Design review of a nanobody against Cas2

The target was CRISPR-associated endoribonuclease Cas2: MYVIVCYDIEVERVAKALKICRKYLNWVQNSVFEGQITRGNLERLKHELSKIVKDSDSIRFYIFQSEDVFELEILGQDKCMNDLII

The starting nanobody, numbered sequentially along its chain rather than by an antibody scheme, was: QVQLVESGGALVQPGGSLRLSCAASGFISNIVLMRWYRQAPGKEREWVAAILVEIGITTYEDSVKGRFTISRDDARNTVYLQMNSLKPEDTAVYYCAADTRVGSGTKYRVEKDDHWGQGTQVTVSS

Predicted structure:
Amino acid sequence: MYVIVCYDIEVERVAKALKICRKYLNWVQNSVFEGQITRGNLERLKHELSKIVKDSDSIRFYIFQSEDVFELEILGQDKCMNDLII
Amino acid sequence: QVQLVESGGALVQPGGSLRLSCAASGFISNIVLMRWYRQAPGKEREWVAAILVEIGITTYEDSVKGRFTISRDDARNTVYLQMNSLKPEDTAVYYCAADTRVGSGTKYRVEKDDHWGQGTQVTVSS
């Protein structure tokens, strides 16, 4: 299956999130990873990230399993990278 | 309930440029992915481009890669298709479509192409 992971994690923990994601997926841009992954490895990835994510964080998984349907799974808040208002 | 309205279709010369718009309204926060399709007379509808709207990741059909650019203006809830170096074979009705999420909690099913616009005609001719 193909997966895109997008996260918004506080700076104290973001380096850990990056180290976890790069074990399973390819870096695309700041806080975005993607690639082919097995179901077993996707569950390991989710498990490792769940150990560091807090209620203030947001992790989105876009999981492409079929041509007609894909899944969106969220850890933490229902948001992704936000544009800065500045 | 999501509504999509395309605009910007026109007659243009070969080598010209055109920008199509797809304005979204209704429950737009449920939109996960937006796509452009086109259908030439007597041909099957074909996918052209897609954008994962929350993070701006784009993909393109090979024949338009480098000539077409899909983008989103979050302030206007509008997706664009910038078409450059237009060719007669780009002549088609262009449709936008949206994939919307259904569910609750932390897991959502996303339905492919479950909302469509009416289409806008692009004609590339001398």

All structures and changes in binding described here were computed, not measured.

Introduced into the starting binder, I55M+K112V gave a far lower predicted affinity. The binder's Ile55, in CDR2, had rested against target Cys6 and Val32, and its Lys112, in CDR3, against target Asp68. The mutant could not be placed reliably on the target, so neither mutation could be singled out. The starting design remained the parent, the best design so far and the basis for the next mutant.

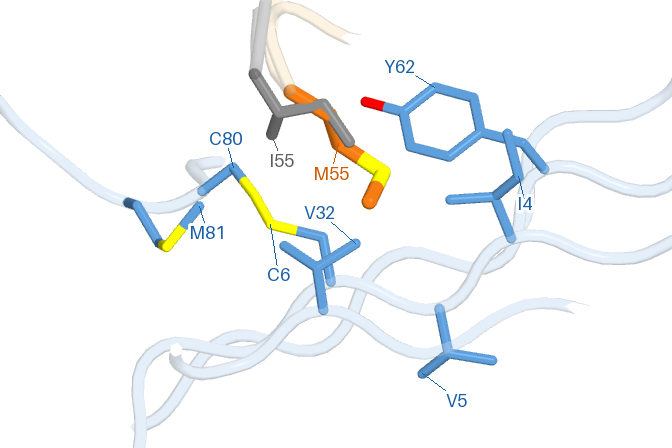
I55M is overlaid on the parent's pose, with the old side chain gray, the new one orange and target residues including Cys6, Val32 and Tyr62 blue. Only one of the repeated predictions is pictured each time, with dashes for its possible hydrogen bonds; the text goes by what most predictions agree on, which may be fewer bonds.

For L52F+R101H, the takeaway was that predicted binding deteriorated sharply. In the parent, CDR2 Leu52 lay against target Ile4 and Tyr62, while CDR3 Arg101 formed a salt bridge with target Asp78. No dependable complex emerged for the mutant. A bulkier ring at 52 might have crowded the target, and a mostly neutral histidine would be a poor salt-bridge partner, but the two effects could not be separated.

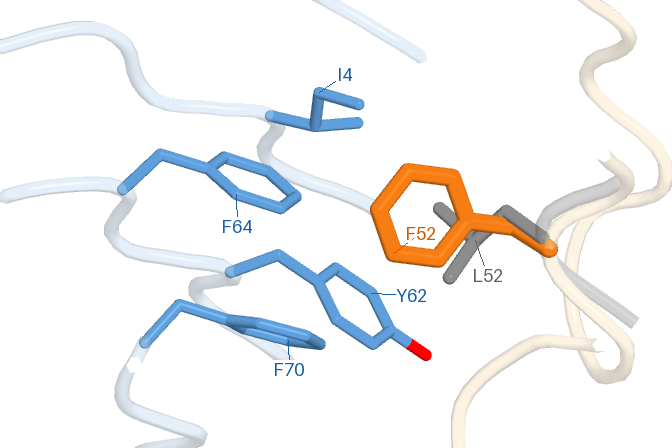
L52F is overlaid on the parent's pose beside target Ile4, Tyr62, Phe64 and Phe70.

Taken as a set, I55M+I57Y+E111R appeared to favor binding in the model. The pose shifted, and binder Met55 lay along target Cys6, Tyr7 and Arg60. Where the binder's Ile57 had touched only target Ile4, Tyr57 also reached Val28, Gln29 and Val32 on the target's strands and hydrogen-bonded to its Glu34. Binder Glu54 lost a hydrogen bond to target Tyr62 and settled against target Arg60, while CDR3 position 111 went from grazing target Val69 to grazing Asp68. The tyrosine, offering a broad ring and a hydroxyl to a partly polar surface, was a plausible source of the gain, though it was not isolated. All three mutations were carried forward.

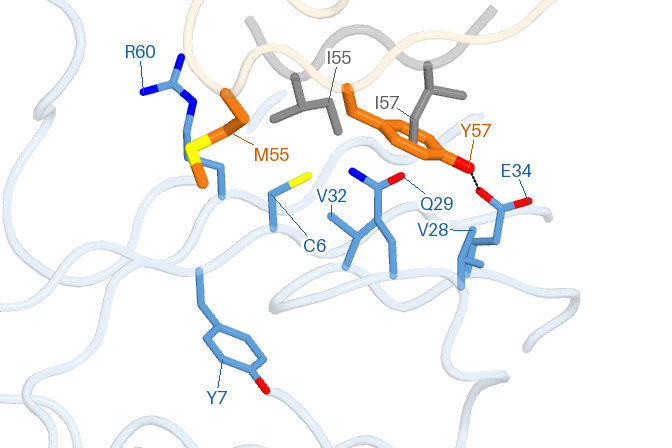
I55M and I57Y are shown with target Cys6, Tyr7, Val28, Gln29, Val32, Glu34 and Arg60.

With I28L+Y57E+Y108G in place, modelled binding was much weaker than for the parent. The binder's Ile28, in CDR1, had only brushed target Asp83, but its Tyr108, in CDR3, had covered target Leu72 and Ile74 and shared a backbone hydrogen bond with the former. Glycine removed that ring and probably loosened the loop, while glutamate at 57 would have brought a negative charge toward target Glu34. These remained inferences, since the mutant's position on the target was uncertain.

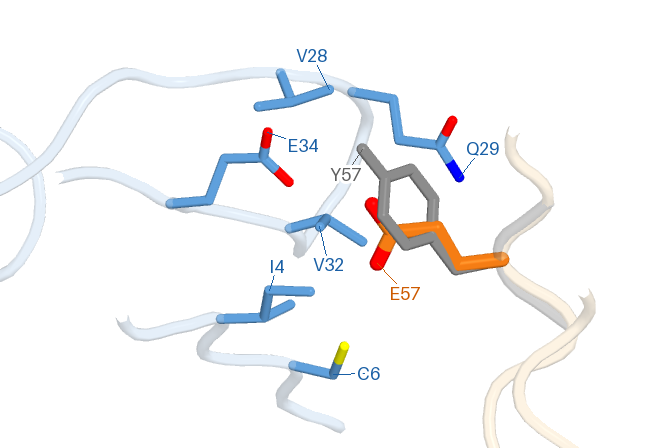
Y57E is overlaid on the parent's pose near target Ile4, Val28, Gln29, Val32 and Glu34.

Introducing K112V+D113N improved the predicted affinity. The binder's Val112 kept the backbone hydrogen bond and packing that lysine had made with target Asp68, and added contact with target Glu67, Val69 and Phe70. Binder position 113 had no lasting contact before or after. A compact nonpolar side chain seemed to suit the start of this target strand, although a contribution from D113N could not be excluded. This mutant became the parent. It contained both mutations of the first mutant, which suggested that their effects depended on the surrounding sequence.

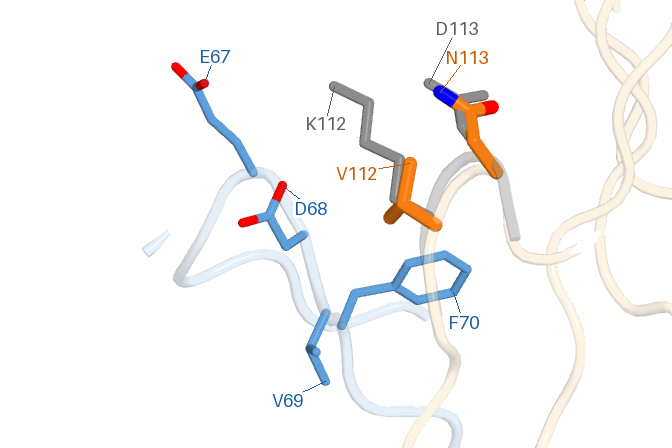
K112V and D113N are shown with target Glu67, Asp68, Val69 and Phe70.

The verdict on L33I was that computed binding improved. Leucine at this CDR1 position had only skimmed target Phe70, whereas isoleucine packed against it. Moving the side chain's branch closer to the backbone probably gave a better fit to the aromatic ring without changing size or polarity. As the only mutation, L33I could be credited with the gain, and it was kept.

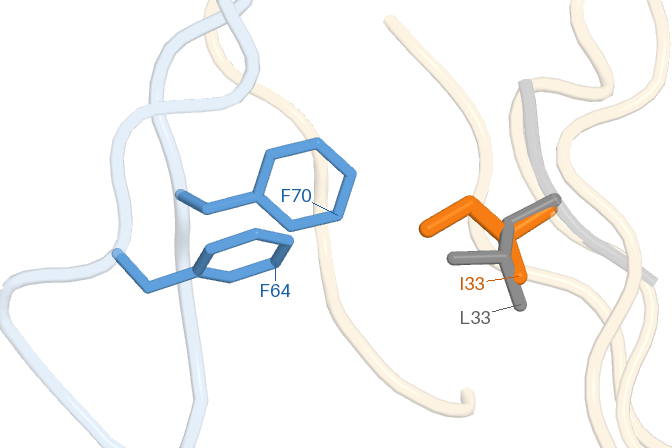
L33I is shown with target Phe64 and Phe70.

Taken together, Y57I+T106N+V112G appeared to disfavor binding strongly in the prediction. In the parent, Tyr57 spanned the patch around target Val32 and Glu34, Thr106 paired its backbone with target Ile74, and Val112 sat against target Glu67 through Phe70. The mutant had no trustworthy pose. Trimming side chains in both CDR2 and CDR3 may have removed too much packing at once, and the parent was retained.

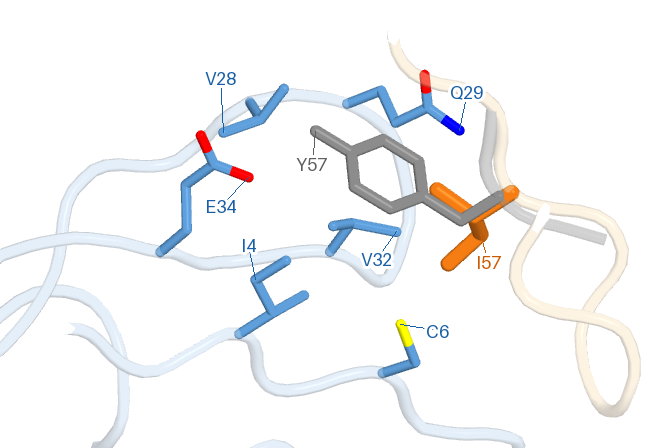
Y57I is overlaid on the parent's pose among target Ile4, Cys6, Val28, Gln29, Val32 and Glu34.

With M55I+Y57I in place, predicted binding was far weaker than for the parent. Restoring these two starting residues shifted the pose. Binder Ile55 kept target Cys6 and reached Met81, but gave up Tyr7, Asp8 and Arg60. Binder Ile57 touched only target Val32 and had no hydroxyl for target Glu34. Elsewhere, binder Ile33 gained target Phe64, but binder Val32 and Glu54 parted from target Leu72 and Lys79, respectively. The methionine and tyrosine together therefore seemed to help seat the rest of the interface.

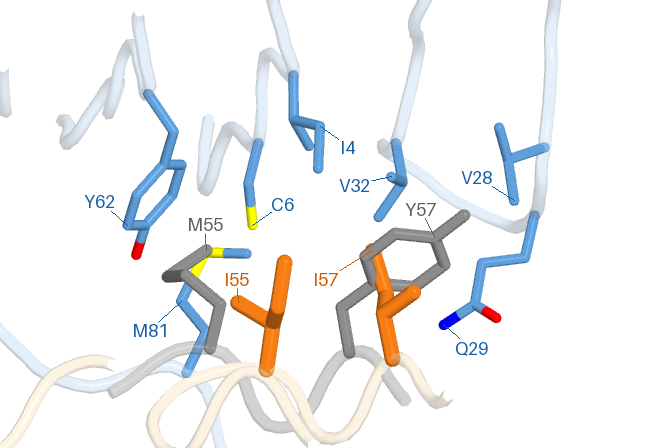
M55I and Y57I are shown with target residues including Cys6, Val28, Gln29, Val32 and Met81.

Introduced into the parent, F27Y+L52G+Y57K severely compromised the predicted affinity. The binder's Phe27, in CDR1, had leaned on target Ile85, and its Leu52 and Tyr57 had both contacted target Ile4. Glycine and lysine would be expected to leave that nonpolar area poorly covered and put a charge beside it. With no reliable structure for the complex, the share of each mutation stayed unknown.

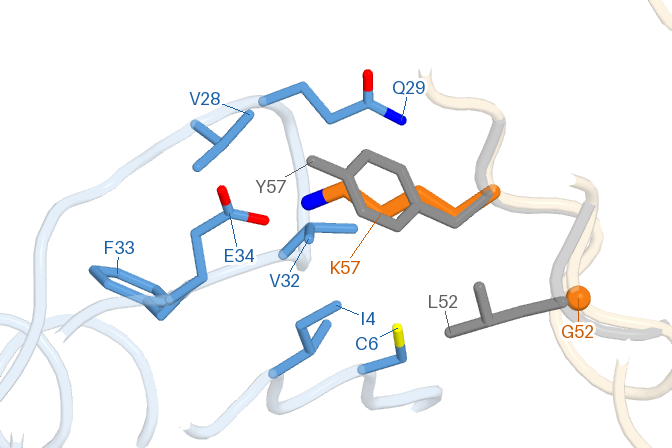
Y57K and L52G are overlaid on the parent's pose near target Ile4, Val28, Val32 and Glu34.

For V102T+D114Q, the result was that modelled binding improved. Neither CDR3 position touched the target consistently, before or after mutation, so the contacts did not explain the gain. An effect on loop shape or the removal of a negative charge might have contributed. Both mutations passed into the new parent.

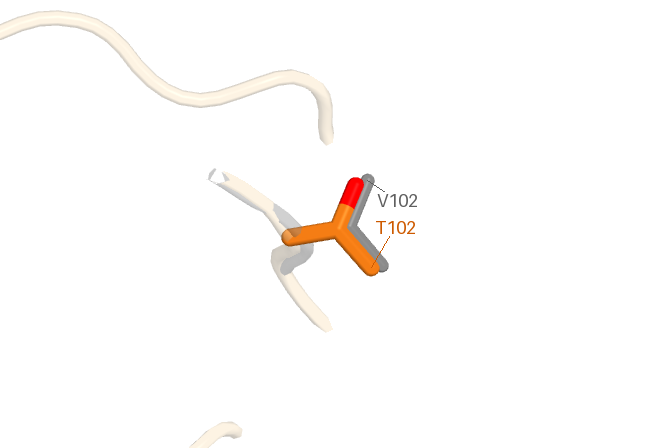
V102T is shown with no target residue near enough to be drawn.

As a pair, M55I+Y57V appeared to disfavor binding in the model. The pose moved, leaving binder Ile55 with only target Cys6 and binder Val57 with only target Val32. Binder Glu54 came away from target Arg60 and Lys79, and binder Val32 from target Leu72. The setback was milder than that of M55I+Y57I against an earlier parent, but it likewise suggested that short, branched side chains could not span this surface.

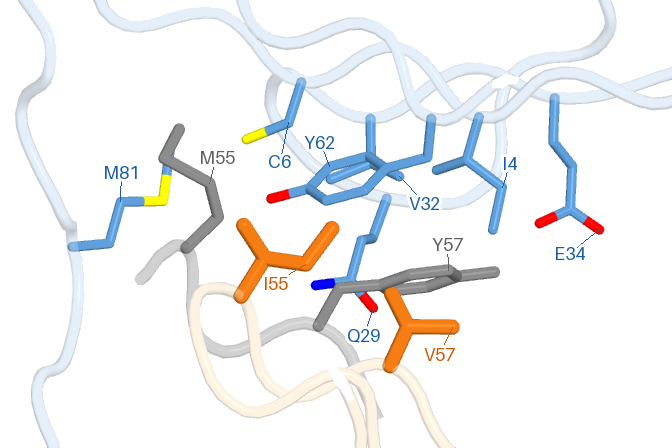
M55I and Y57V are shown with target residues including Ile4, Cys6, Gln29, Val32 and Glu34.

With T106I+V112Y in place, binding was predicted to be weaker than for the parent. Binder Ile106 preserved the backbone hydrogen bond with target Ile74. Binder Tyr112 kept valine's contacts with target Asp68 and Phe70 and added Phe64, Glu67 and Val69, but binder Arg109 lost its own contact with target Val69. The larger ring may have displaced that arginine, or the cost may have come from position 106. Either way, wider contact did not make a better design.

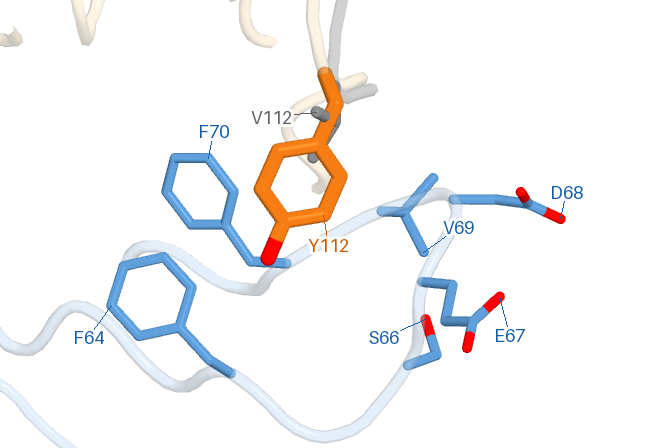
V112Y is shown with target Phe64, Ser66, Glu67, Asp68, Val69 and Phe70.

Introducing Y57L+V112Y gave a greatly reduced computed affinity. Binder Tyr112 again spread over target Glu67 through Phe70, and binder Arg109 again lost target Val69. Binder Leu57 held on to target Ile4 and Val32 but lost Val28, Gln29 and the hydrogen bond to Glu34. Because the previous mutant shared V112Y and suffered less, the loss of Tyr57 was the likelier cause of the deeper drop. Nonpolar bulk alone did not seem sufficient at that position.

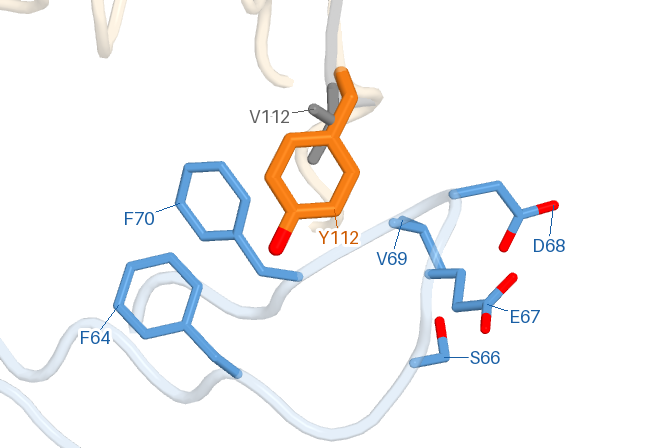
V112Y is shown beside target Phe64 and the stretch from Ser66 to Phe70.

The takeaway for R101D was that predicted binding deteriorated greatly. The binder's Arg101 had bridged to target Asp78 while sitting near the positive charge of target Arg60. Aspartate might have relieved that repulsion, but it was much shorter and carried the same charge as target Asp78, and no well-defined pose resulted. This single mutation suggested that the arginine's reach and salt bridge outweighed its unfavorable neighbor.

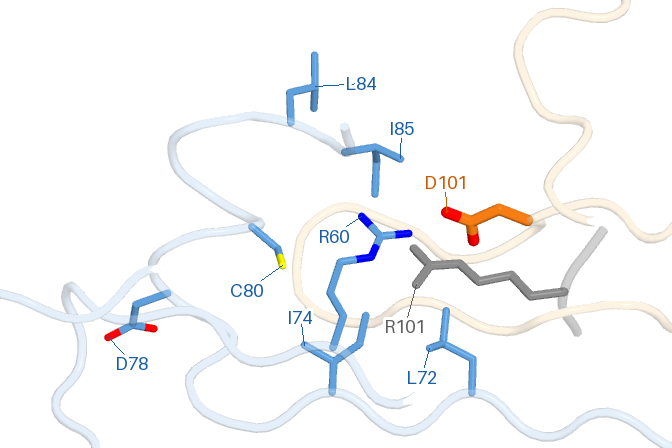
R101D is shown with target residues including Arg60, Leu72, Ile74 and Asp78.

Taken as a group, F27I+S29Y+I33M appeared to be roughly neutral for modelled binding. All three lay in CDR1. Binder Ile27 lost the phenylalanine's contact with target Ile85, and binder Tyr29 exchanged serine's hydrogen bond to the backbone of target Asp83 for packing against target Met81. Binder Met33 left target Phe70 and only grazed Phe64. The new packing may have offset the losses, but with no clear gain the parent stayed.

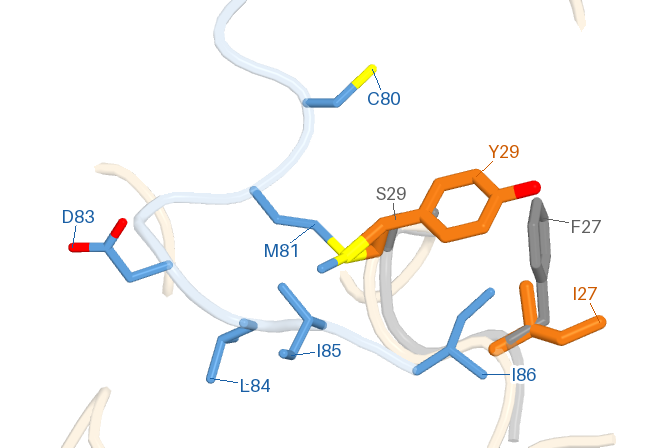
S29Y and F27I are shown with target residues including Met81, Asp83 and Ile85.

With V32L+R101N in place, expected binding was far weaker than for the parent. The binder's Val32, in CDR1, had nestled among target Tyr62, Phe70 and Leu72, where leucine may have been too large. Neutral asparagine could not replace the salt bridge from binder Arg101 to target Asp78. Like the other mutants lacking that arginine, this one could not be positioned with confidence, so V32L could not be judged separately.

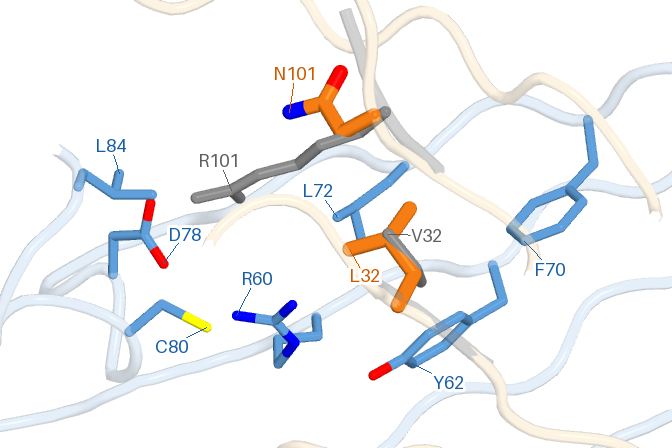
R101N and V32L are overlaid on the parent's pose near target Arg60, Tyr62, Phe70, Leu72 and Asp78.

The best design overall carried L33I+I55M+I57Y+V102T+E111R+K112V+D113N+D114Q. It had a confidently modelled interface and was predicted to bind far better than the starting nanobody. Its sequence was: QVQLVESGGALVQPGGSLRLSCAASGFISNIVIMRWYRQAPGKEREWVAAILVEMGYTTYEDSVKGRFTISRDDARNTVYLQMNSLKPEDTAVYYCAADTRTGSGTKYRVRVNQHWGQGTQVTVSS

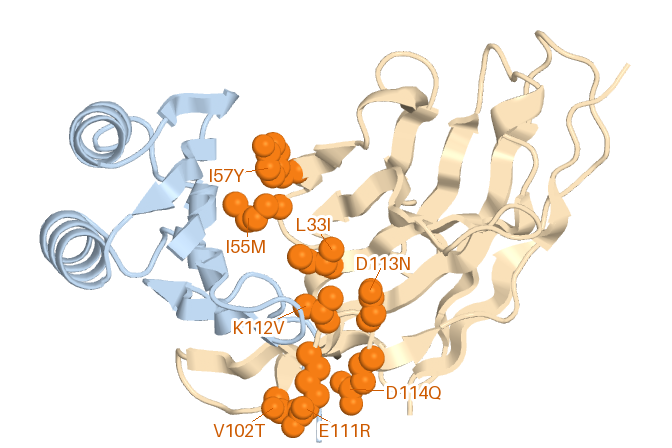
The whole final complex is shown with the target pale blue, the binder pale orange and the side chains that differ from the start as orange spheres.

The predictions favored a binder that covered the target's strands with long side chains from CDR2. Binder Met55 reached target Cys6, Tyr7 and Arg60, while binder Tyr57 packed against target Ile4, Val28, Gln29 and Val32 and hydrogen-bonded to Glu34. Every mutant that replaced this tyrosine fared worse, whether with an aliphatic or a charged residue, although each also carried other mutations. The most direct evidence supported arginine at binder position 101, paired with target Asp78, and isoleucine over leucine at binder position 33, against target Phe70.

The favored interface surrounded that phenylalanine with binder Val32, Ile33, Asp99, Val110 and Val112, mostly compact, branched residues. CDR3 also ran along the target's backbone, with binder Thr106, Tyr108, Val110 and Val112 hydrogen-bonding to target Ile74, Leu72, Phe70 and Asp68, respectively. Binder positions 27 and 29 seemed more open to variation. The predictions argued most clearly against removing or reversing the charge at binder position 101 and against shortening 55 and 57 together. On the weaker evidence of combined mutations, they also discouraged glycine at 52, 108 or 112, and an aromatic ring in place of the binder's Leu52 or Val112.